Student: The target is an adenylyltransferase/cytidyltransferase family protein: MKIGYTTGVFDLFHVGHVNILKNARSMCDRLIVGVTTDDLVAYKNKKAVIPFHERCEIVRNIKHVDVVVPQEDLDKFKVWEKLKFDVLFVGDDWHKSPRWEDLEKKFDDVGVKVVYFPYTKGTSSTLINEILHKERTKLNGIEDKSNDNQPDNTINSMNQNI

The starting design is a 76-residue minibinder: MFIFEISEEIKEKLLKVFDEEQLEILLNYFKDYGEKKNGATSATITAKESKERTTYIIDFKNKDGNVLEFQFFVRN

Computed backbone of the complex, before any changes:
């Protein structure tokens, strides 16, 4: 039995999230999905629009998801030490960080395969946040670069946008 | 001490989906979450079946009663 793992915030759930989960499930026998807790999102100096419990409820109702677990640790290797999954599914922007090269080596040493997904164009959390930022700026008439709704780069944060 | 209250029937259903090692790993993961984050001292697992999925409901408790409910699906 091959256990797959993927993780994300899964805020403002959209079809890009469905595609990632569908593709992940097609490559394993059971898919475990870690949903980032509100405390962990806050630790990253961010805030999810949808509360953790509701994000879990949305994700666990997706056809391709077998098990939803709370994700409380950003370190995917520490999560592996607890869950012992066989395959890790991540967005294709993982290659841009030197830290990920070390993590790939750690996973290779323990026999865990890392699979990268291409980003699906269309609706995304980044696009939604960008639209909300534009509307807020119009209503307030104030330019504030510290605003929480500044869109993240879609290339850099596929798991964050999920 | 933390106690998982799981009927033999529920355990047998879970063992049809996960091997014994993986099931122990999953239950320990949920135990750690309930105990460390929410102060739970026990949990009860029940199941609700449908044609496509079995829903497992984990009710975490302390001395004052239920403190957290968590659900996950397992595909049939």
């Amino acid at each position: 039995m091959k256990i797959g793992y993927t993780t994300g915030v899964f805020d403002l759930f959209h079809v890009g999230h469905v595609n990632i989960l569908k593709n992940a499930r097609s490559m394993c026998d059971r898919l475990i999905v870690g949903v980032t807790t509100d405390d962990l999102v806050a630790y990253k100096n961010k805030k999810a629009v949808i509360p953790f419990h509701e994000r879990c409820e949305i994700v666990r109702n997706i056809k391709h998801v077998d098990v939803v677990v709370p994700q409380e640790d950003l370190d995917k290797f520490k999560v592996w030490e607890k869950l012992k999954f066989d395959v890790l599914f991540v967005g294709d922007d993982w290659h841009k960080s030197p830290r990920w090269e070390d993590l790939e080596k750690k996973f290779d040493d323990v026999g865990v395969k890392v699979v990268y997904f291409p980003y699906t164009k269309g609706t995304s959390s980044t696009l939604i946040n960008e639209i909300l930022h534009k509307e807020r700026t119009k209503l307030n008439g104030i330019e504030d670069k510290s605003n929480d709704n500044q869109p993240d780069n879609t290339i850099n944060s596929m798991n964050q946008n999920i | 001490m933390f106690i998982f209250e799981i009927s033999e029937e529920i355990k047998e259903k879970l063992l049809k989906v996960f091997d014994e090692e993986q099931l122990e790993i999953l239950l320990n993961y949920f135990k750690d979450y309930g105990e460390k984050k929410n102060g739970a001292t026990s949990a009860t697992i029940t199941a609700k079946e449908s044609k496509e999925r079995t829903t497992y409901i984990i009710d975490f408790k302390n001395k004052d009663g239920n403190v957290l409910e968590f659900q996950f699906f397992v595909r049939n």

How does it sit?

Tutor: Its second helix and fourth strand supply most of the contacts. The binder's Tyr29, Phe30, Phe70 and Phe72 cover a largely nonpolar stretch of target strand, Val67 to Pro70, while its Gln71 and Phe73 lie against the target's helical Arg60. All structures and binding effects here are computed, not measured.

Student: The first trial puts aspartate in place of Phe30, lysine in place of Gln71 and leucine in place of Val74. The old residues touch the target's Val69, Arg60 and, faintly, Asp66, respectively. Which binds more tightly, variant or starting design?

Tutor: The starting design, by prediction, so it remains the template, our best so far. The variant has no reliable pose. Charge against valine, or lysine beside arginine, could be responsible.

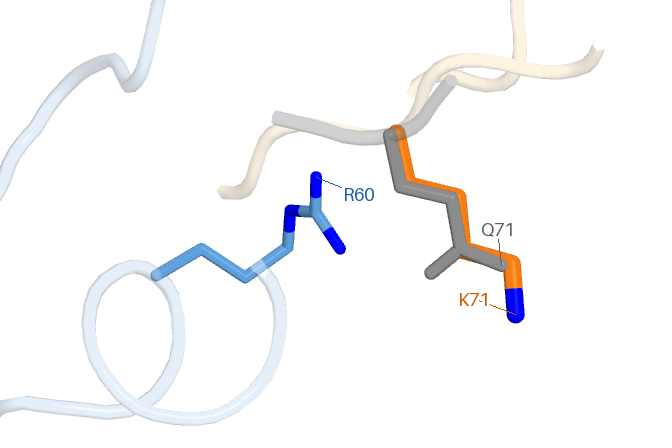
Lysine (orange) in place of Gln71 (gray), with the target's Arg60 (blue). These views use one predicted model apiece and draw its polar contacts as dashes; the text follows the consensus of the predictions, so the two can differ.

Student: True or false: tryptophan in place of Tyr33, which rests on the target's Pro70 and Glu72, changes binding very little.

Tutor: True, as modelled. Tryptophan adds contact with the target's Phe52 and a hydrogen bond to Glu72 without evident benefit, so Tyr33 stays.

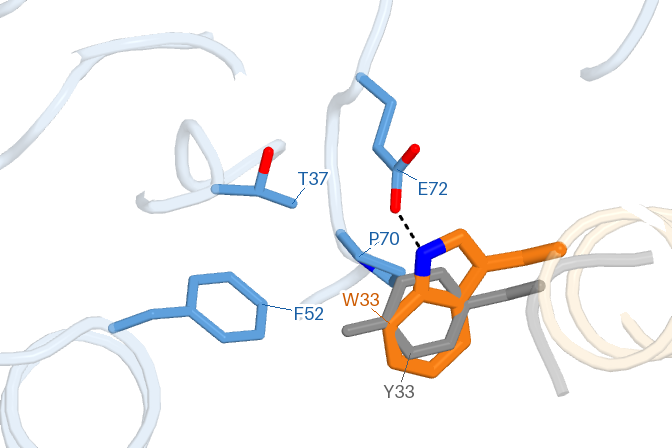
Tryptophan in place of Tyr33, with the target's Phe52, Pro70 and Glu72.

Student: Rate tyrosine in place of Leu26, which lacks steady target contact: helps, hurts or neutral?

Tutor: It hurts predicted binding and leaves the pose uncertain. Perhaps the ring crowds its neighbors.

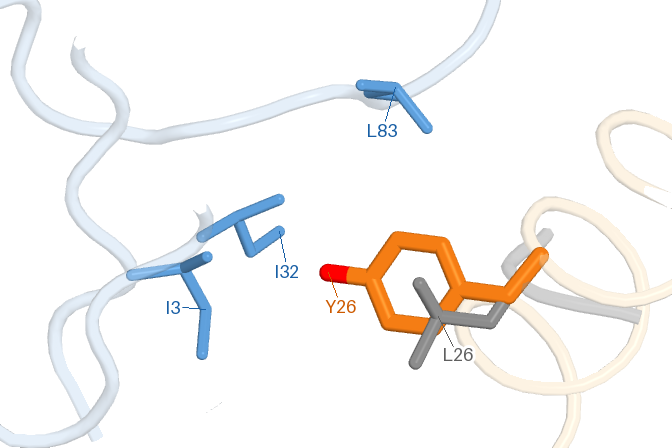
Tyrosine in place of Leu26, with the target's Ile3, Ile32 and Leu83.

Student: Does arginine in place of that same Leu26, with lysine in place of Glu69, which grazes the target's His53, give better affinity?

Tutor: No, poorer predicted affinity, with no dependable pose. Position 26 may dislike long or polar side chains, though Lys69 could contribute.

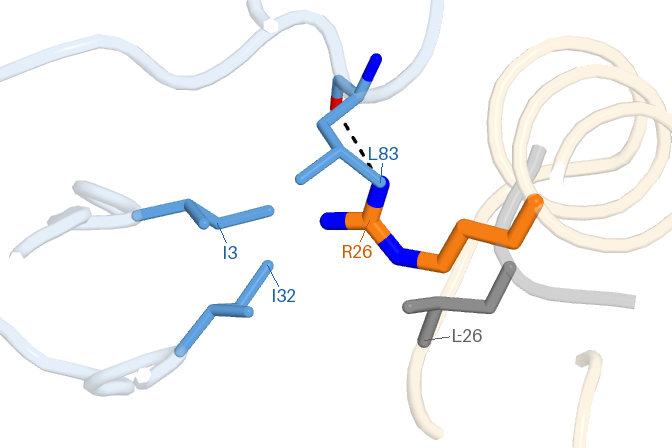
Arginine in place of Leu26, with the target's Ile3, Ile32 and Leu83.

Student: Asp19 brushes the target's Met1, and Phe73 lies on its Arg60 and Asn61. Describe binding with lysine in place of Asp19 and arginine in place of Phe73.

Tutor: It is predicted to bind much as the template does, but the pose is too uncertain to explain why. Neither replacement is kept.

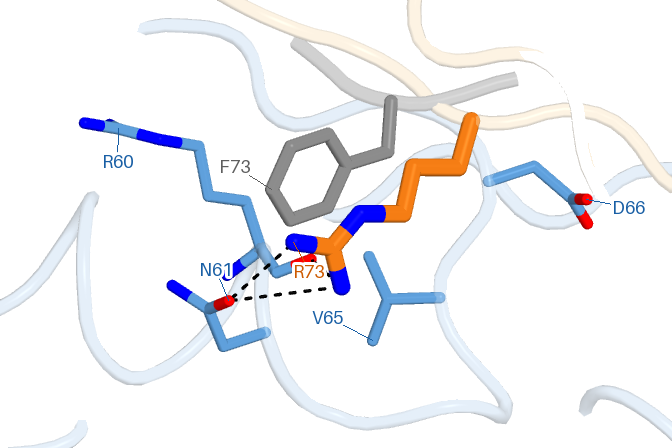
Arginine in place of Phe73, with the target's Arg60, Asn61 and Asp66.

Student: Val17, in the first helix, leans on the target's Arg30. How does alanine in place of Val17 stack up?

Tutor: Ahead in the predictions, making this the template. Ala17's backbone hydrogen-bonds to Arg30, Gln22 bonds to the target's Met1 backbone, and Phe30 reaches its Val67, although Phe70 leaves its Cys56. The smaller side chain may let the binder settle differently.

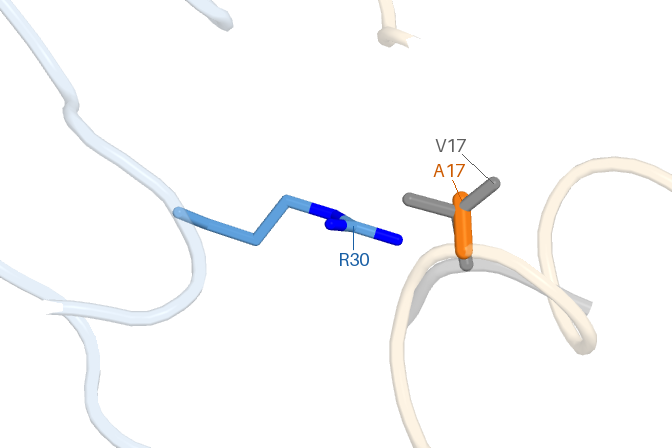
Alanine in place of Val17, with the target's Arg30.

Student: Try alanine in place of Phe30, now covering the target's Val67 and Val69. Which binds more tightly?

Tutor: The template, by a wide computed margin, and the variant's placement is unclear. A methyl group probably cannot cover those valines as the ring does.

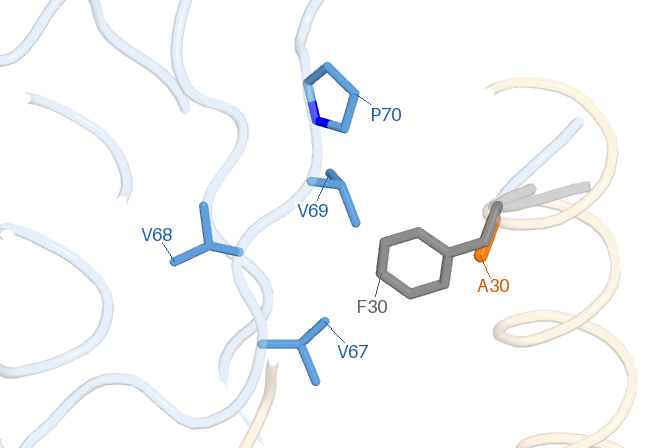
Alanine in place of Phe30, with the target's Val67, Val69 and Pro70.

Student: Phe70 touches the target's Val68 and Pro70, and Gln71 its Arg60. True or false: methionine in place of Phe70, with histidine in place of Gln71, changes binding little.

Tutor: True, in the model. Methionine holds Pro70 but loses Val68, and histidine still meets Arg60. Similar packing may suffice, and the template stands.

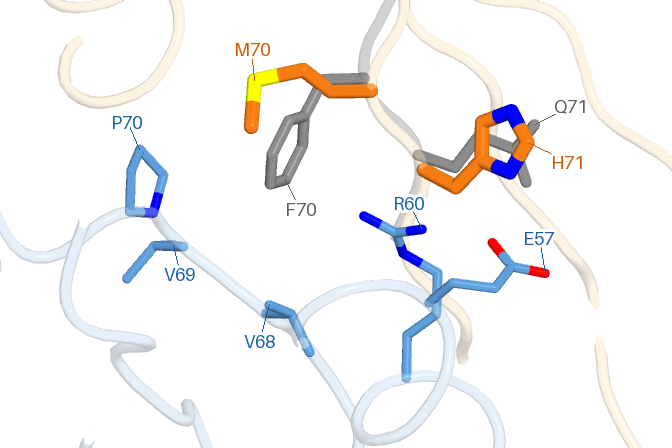
Methionine in place of Phe70 and histidine in place of Gln71, with the target's Arg60, Val68 and Pro70.

Student: Rate tyrosine in place of Phe18 with arginine in place of Gln22. The loop residue Phe18 touches the target's Ile3 and Arg30; Gln22 touches Ile3 and bonds to Met1.

Tutor: The pair helps predicted binding greatly, and both are carried forward. Arg22 forms a salt bridge with the target's Asp86 and a hydrogen bond to its Lys84 backbone, while Tyr18 retains only Arg30. Arginine's reach and charge offer a plausible reason, though neither replacement is tested alone.

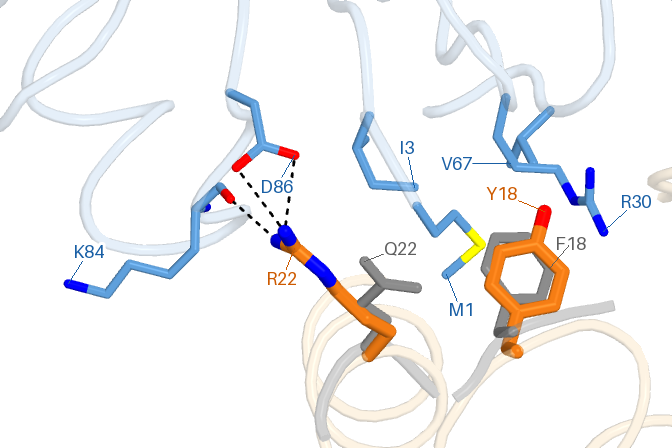
Arginine in place of Gln22 and tyrosine in place of Phe18, with the target's Ile3, Arg30, Lys84 and Asp86.

Student: On this template, does tryptophan in place of Tyr33, still against the target's Pro70 and Glu72, give better affinity?

Tutor: No, poorer computed affinity. It adds the target's Thr37 and Phe52, this time without bonding to Glu72. Extra contact is no guarantee, and a replacement's effect can apparently depend on the surrounding design.

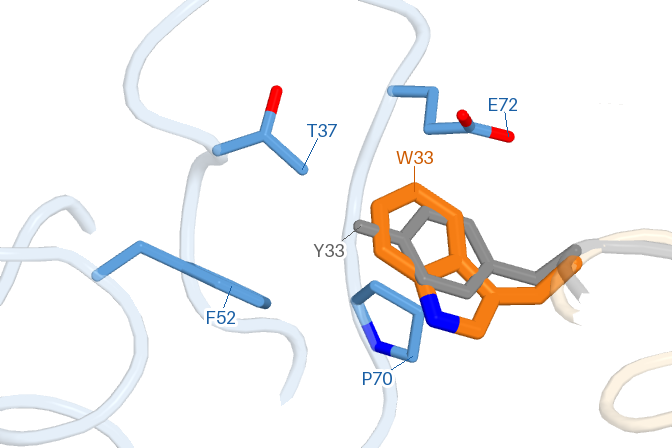
Tryptophan in place of Tyr33, with the target's Thr37, Phe52, Pro70 and Glu72.

Student: Describe binding with valine in place of Ile25, isoleucine in place of Phe30 and glutamine in place of Phe70. Ile25 meets the target's Leu83 and Lys84, Phe30 its Val67 and Val69, and Phe70 its Pro70.

Tutor: It is expected to bind far more weakly, and no clear pose emerges. Each replacement removes nonpolar surface, so the damage may be shared.

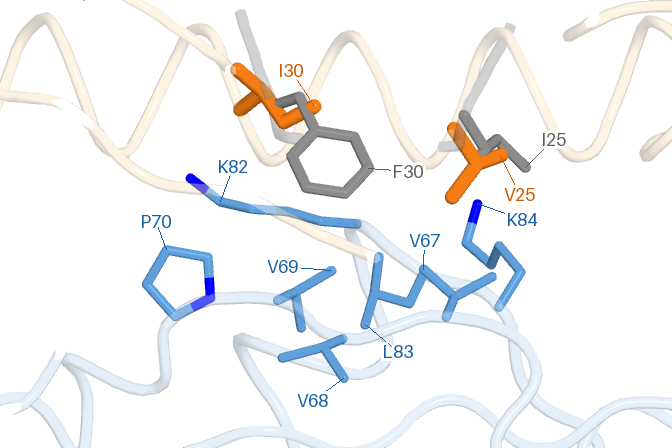
Valine in place of Ile25 and isoleucine in place of Phe30, with the target's Val67, Val69, Leu83 and Lys84.

Student: Tyr29 spans the target's Val69, Pro70, Lys82 and Leu83, hydrogen-bonding to Pro70's backbone. Tyr33 meets its Pro70 and Glu72, while Phe73 meets its Arg60 and pairs backbones with Asp66. How does tryptophan in place of Tyr29, threonine in place of Tyr33 and asparagine in place of Phe73 stack up?

Tutor: Far behind in the predictions, without a trustworthy pose. Tryptophan may fit poorly, while the smaller residues give up aromatic packing.

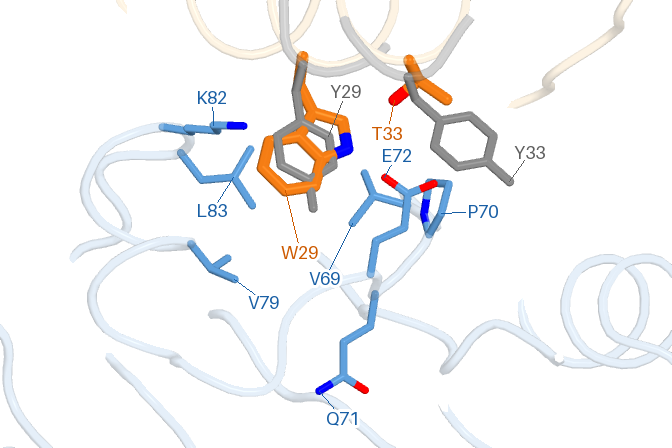
Tryptophan in place of Tyr29 and threonine in place of Tyr33, with the target's Val69, Pro70, Glu72 and Lys82.

Student: Take valine in place of Ile10, a first-helix residue without steady target contact. Which binds more tightly?

Tutor: Neither; they look equivalent in the model, and Ile10 stays. Valine also sits off the interface, and a new salt bridge from Lys36 to the target's Glu72 brings no evident gain.

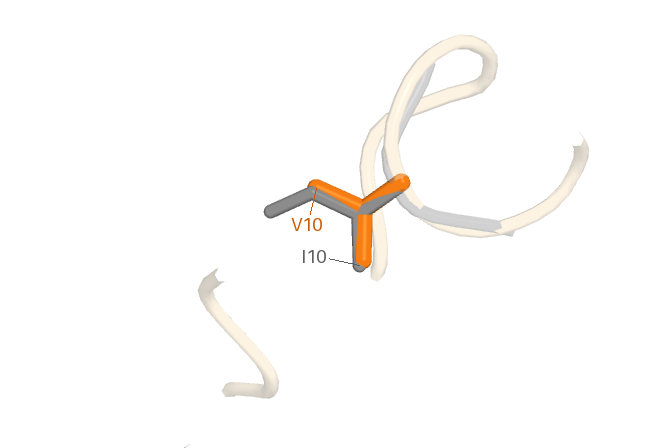
Valine in place of Ile10, with no target residue close enough to draw.

Student: Ala17 bonds to the target's Arg30, and Phe73 meets its Arg60 and Asp66. True or false: tryptophan in place of both changes binding little.

Tutor: False; predicted binding deteriorates sharply and the pose is unresolved. Bulk at 17 would plausibly undo alanine's advantage, but Trp73 may also interfere.

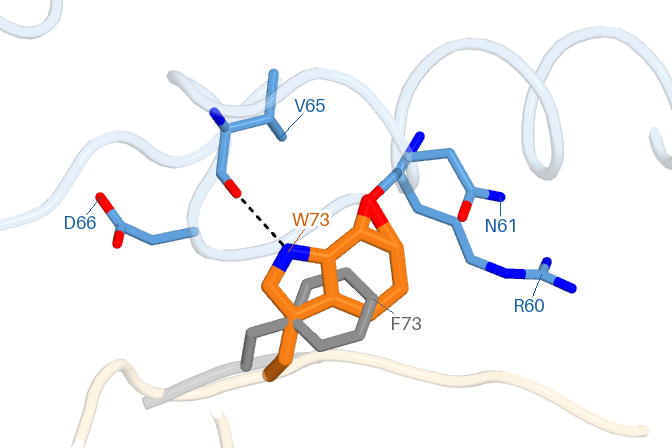
Tryptophan in place of Phe73, with the target's Arg60, Asn61 and Asp66.

Student: Rate methionine in place of Tyr29 with tryptophan in place of Phe30. The old rings share the target's Val69, and Tyr29 bonds to its Pro70.

Tutor: The pair hurts badly in the predictions, leaving no credible pose. Both newcomers are hydrophobic, so shape or the missing hydroxyl probably matters.

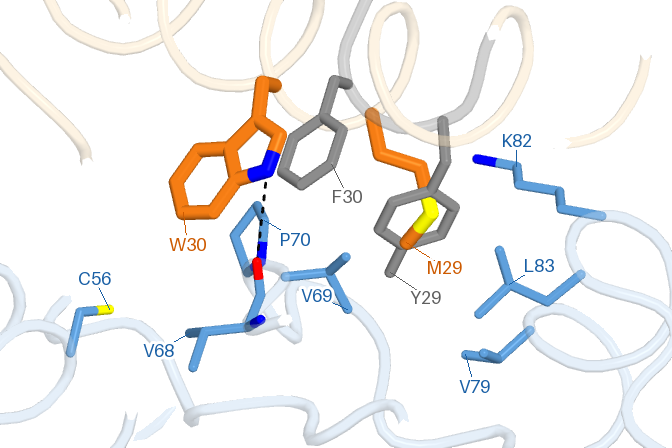
Methionine in place of Tyr29 and tryptophan in place of Phe30, with the target's Val69, Pro70 and Leu83.

Student: Does threonine in place of Tyr18, which lies against the target's Arg30, give better affinity?

Tutor: No, poorer modelled affinity. Threonine hardly reaches Arg30, suggesting that a broad ring suits the arginine better.

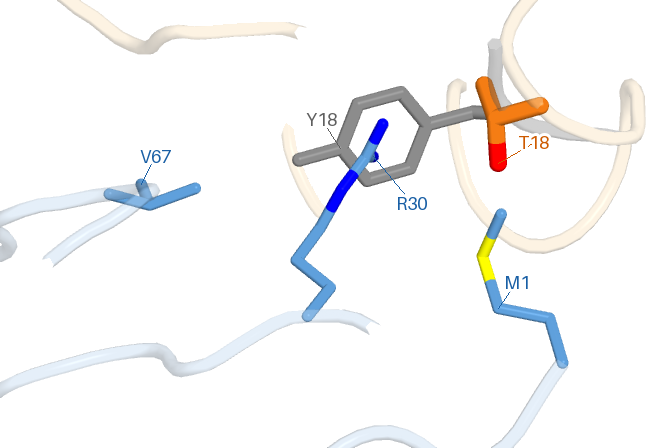
Threonine in place of Tyr18, with the target's Met1, Arg30 and Val67.

Student: Describe binding with phenylalanine in place of Tyr29, asparagine in place of Phe70 and glutamate in place of Phe72. Tyr29 and Phe70 meet the target's Pro70, and Phe72 its Val67.

Tutor: It binds more weakly, the model suggests. Phe29 loses the hydrogen bond to Pro70, and Asn70 makes no steady contact. Glu72 of the binder forms a salt bridge with the target's Arg60, but Gln71 and Phe73 leave that arginine. The new ion pair apparently cannot repay those losses.

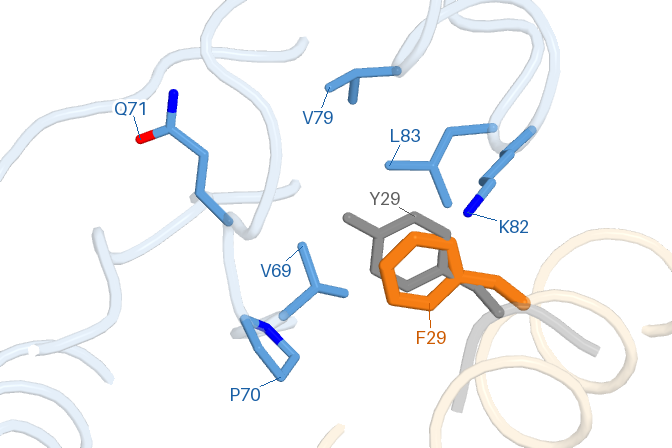
Phenylalanine in place of Tyr29, with the target's Val69, Pro70, Lys82 and Leu83.

Student: Leu26 now touches the target's Val67, while Tyr29 and Phe70 hold its Pro70. How does isoleucine in place of Leu26, valine in place of Tyr29 and leucine in place of Phe70 stack up?

Tutor: Far behind, as computed, with the pose in doubt. Rings are lost, and isoleucine and valine, branched near the backbone, may strain the helix.

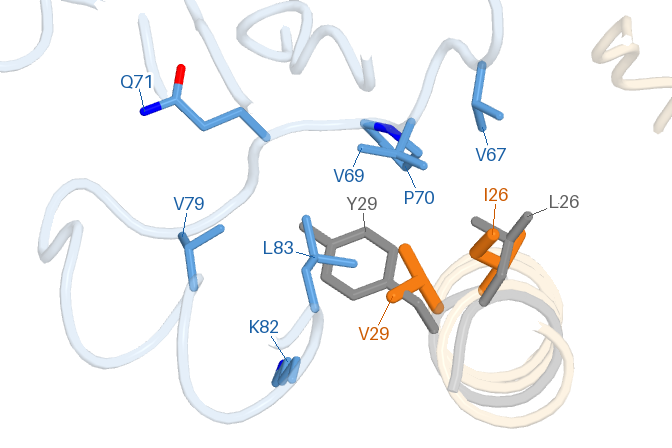
Valine in place of Tyr29 and isoleucine in place of Leu26, with the target's Val67, Val69, Pro70 and Leu83.

Student: Consider phenylalanine in place of Tyr18, valine in place of Thr54 and proline in place of Gln71. Tyr18 touches the target's Arg30, Gln71 its Arg60, and Thr54 makes no steady target contact. Which binds more tightly?

Tutor: The variant, by a large predicted margin, and all are kept. Phe18 adds the target's Val67, Pro71 packs against its Arg60 and accepts a backbone hydrogen bond from it, and the binder's Arg53 bonds to its Asn61. Val54 stays off the interface. Proline may fix the strand in a useful shape, but the credit cannot be divided.

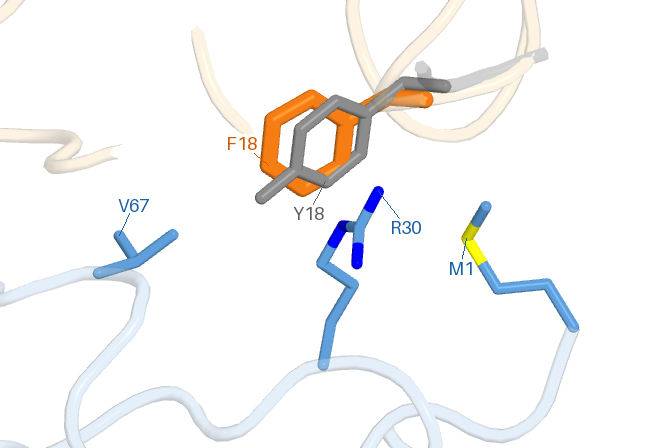
Phenylalanine in place of Tyr18, with the target's Met1, Arg30 and Val67.

Student: Which design is best overall?

Tutor: That one, predicted to bind far better than the start, with a confidently modelled interface: MFIFEISEEIKEKLLKAFDEERLEILLNYFKDYGEKKNGATSATITAKESKERVTYIIDFKNKDGNVLEFPFFVRN

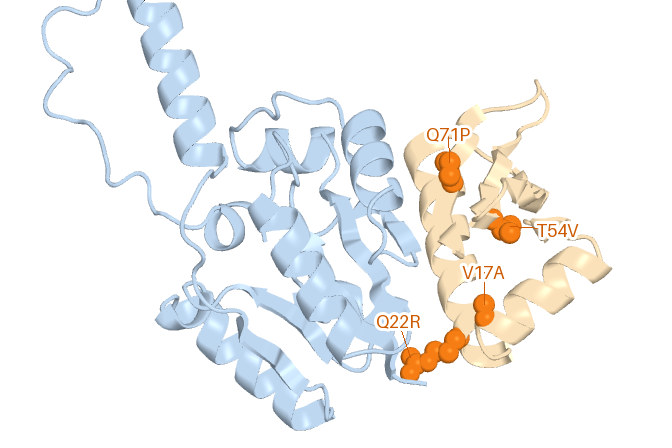
The final complex, target pale blue and binder pale orange, with side chains that differ from the start as orange spheres.

Student: What does this target want from a binder?

Tutor: The predictions favor nonpolar cover for the target's Val67 to Pro70, provided by the binder's Leu26, Tyr29, Phe30 and Phe70, with Ile25 and Tyr33 alongside. Tyr29 also offers a hydrogen bond, and methionine appears tolerable at 70. Near the target's Arg30, they favor a small residue at 17 and a ring at 18. The best design also has Arg22 reaching the target's Asp86, Pro71 against its Arg60, and backbone pairing from Phe72 and Val74 to its Val68 and Asp66, though none of these is isolated as a cause.

They discourage shrinking Phe30 or Tyr18, putting tyrosine at 26, and enlarging Tyr33. Combinations that replace Tyr29 or put a polar residue at 70 also fare poorly. Well-fitted side chains seem to matter more than added bulk or extra contacts.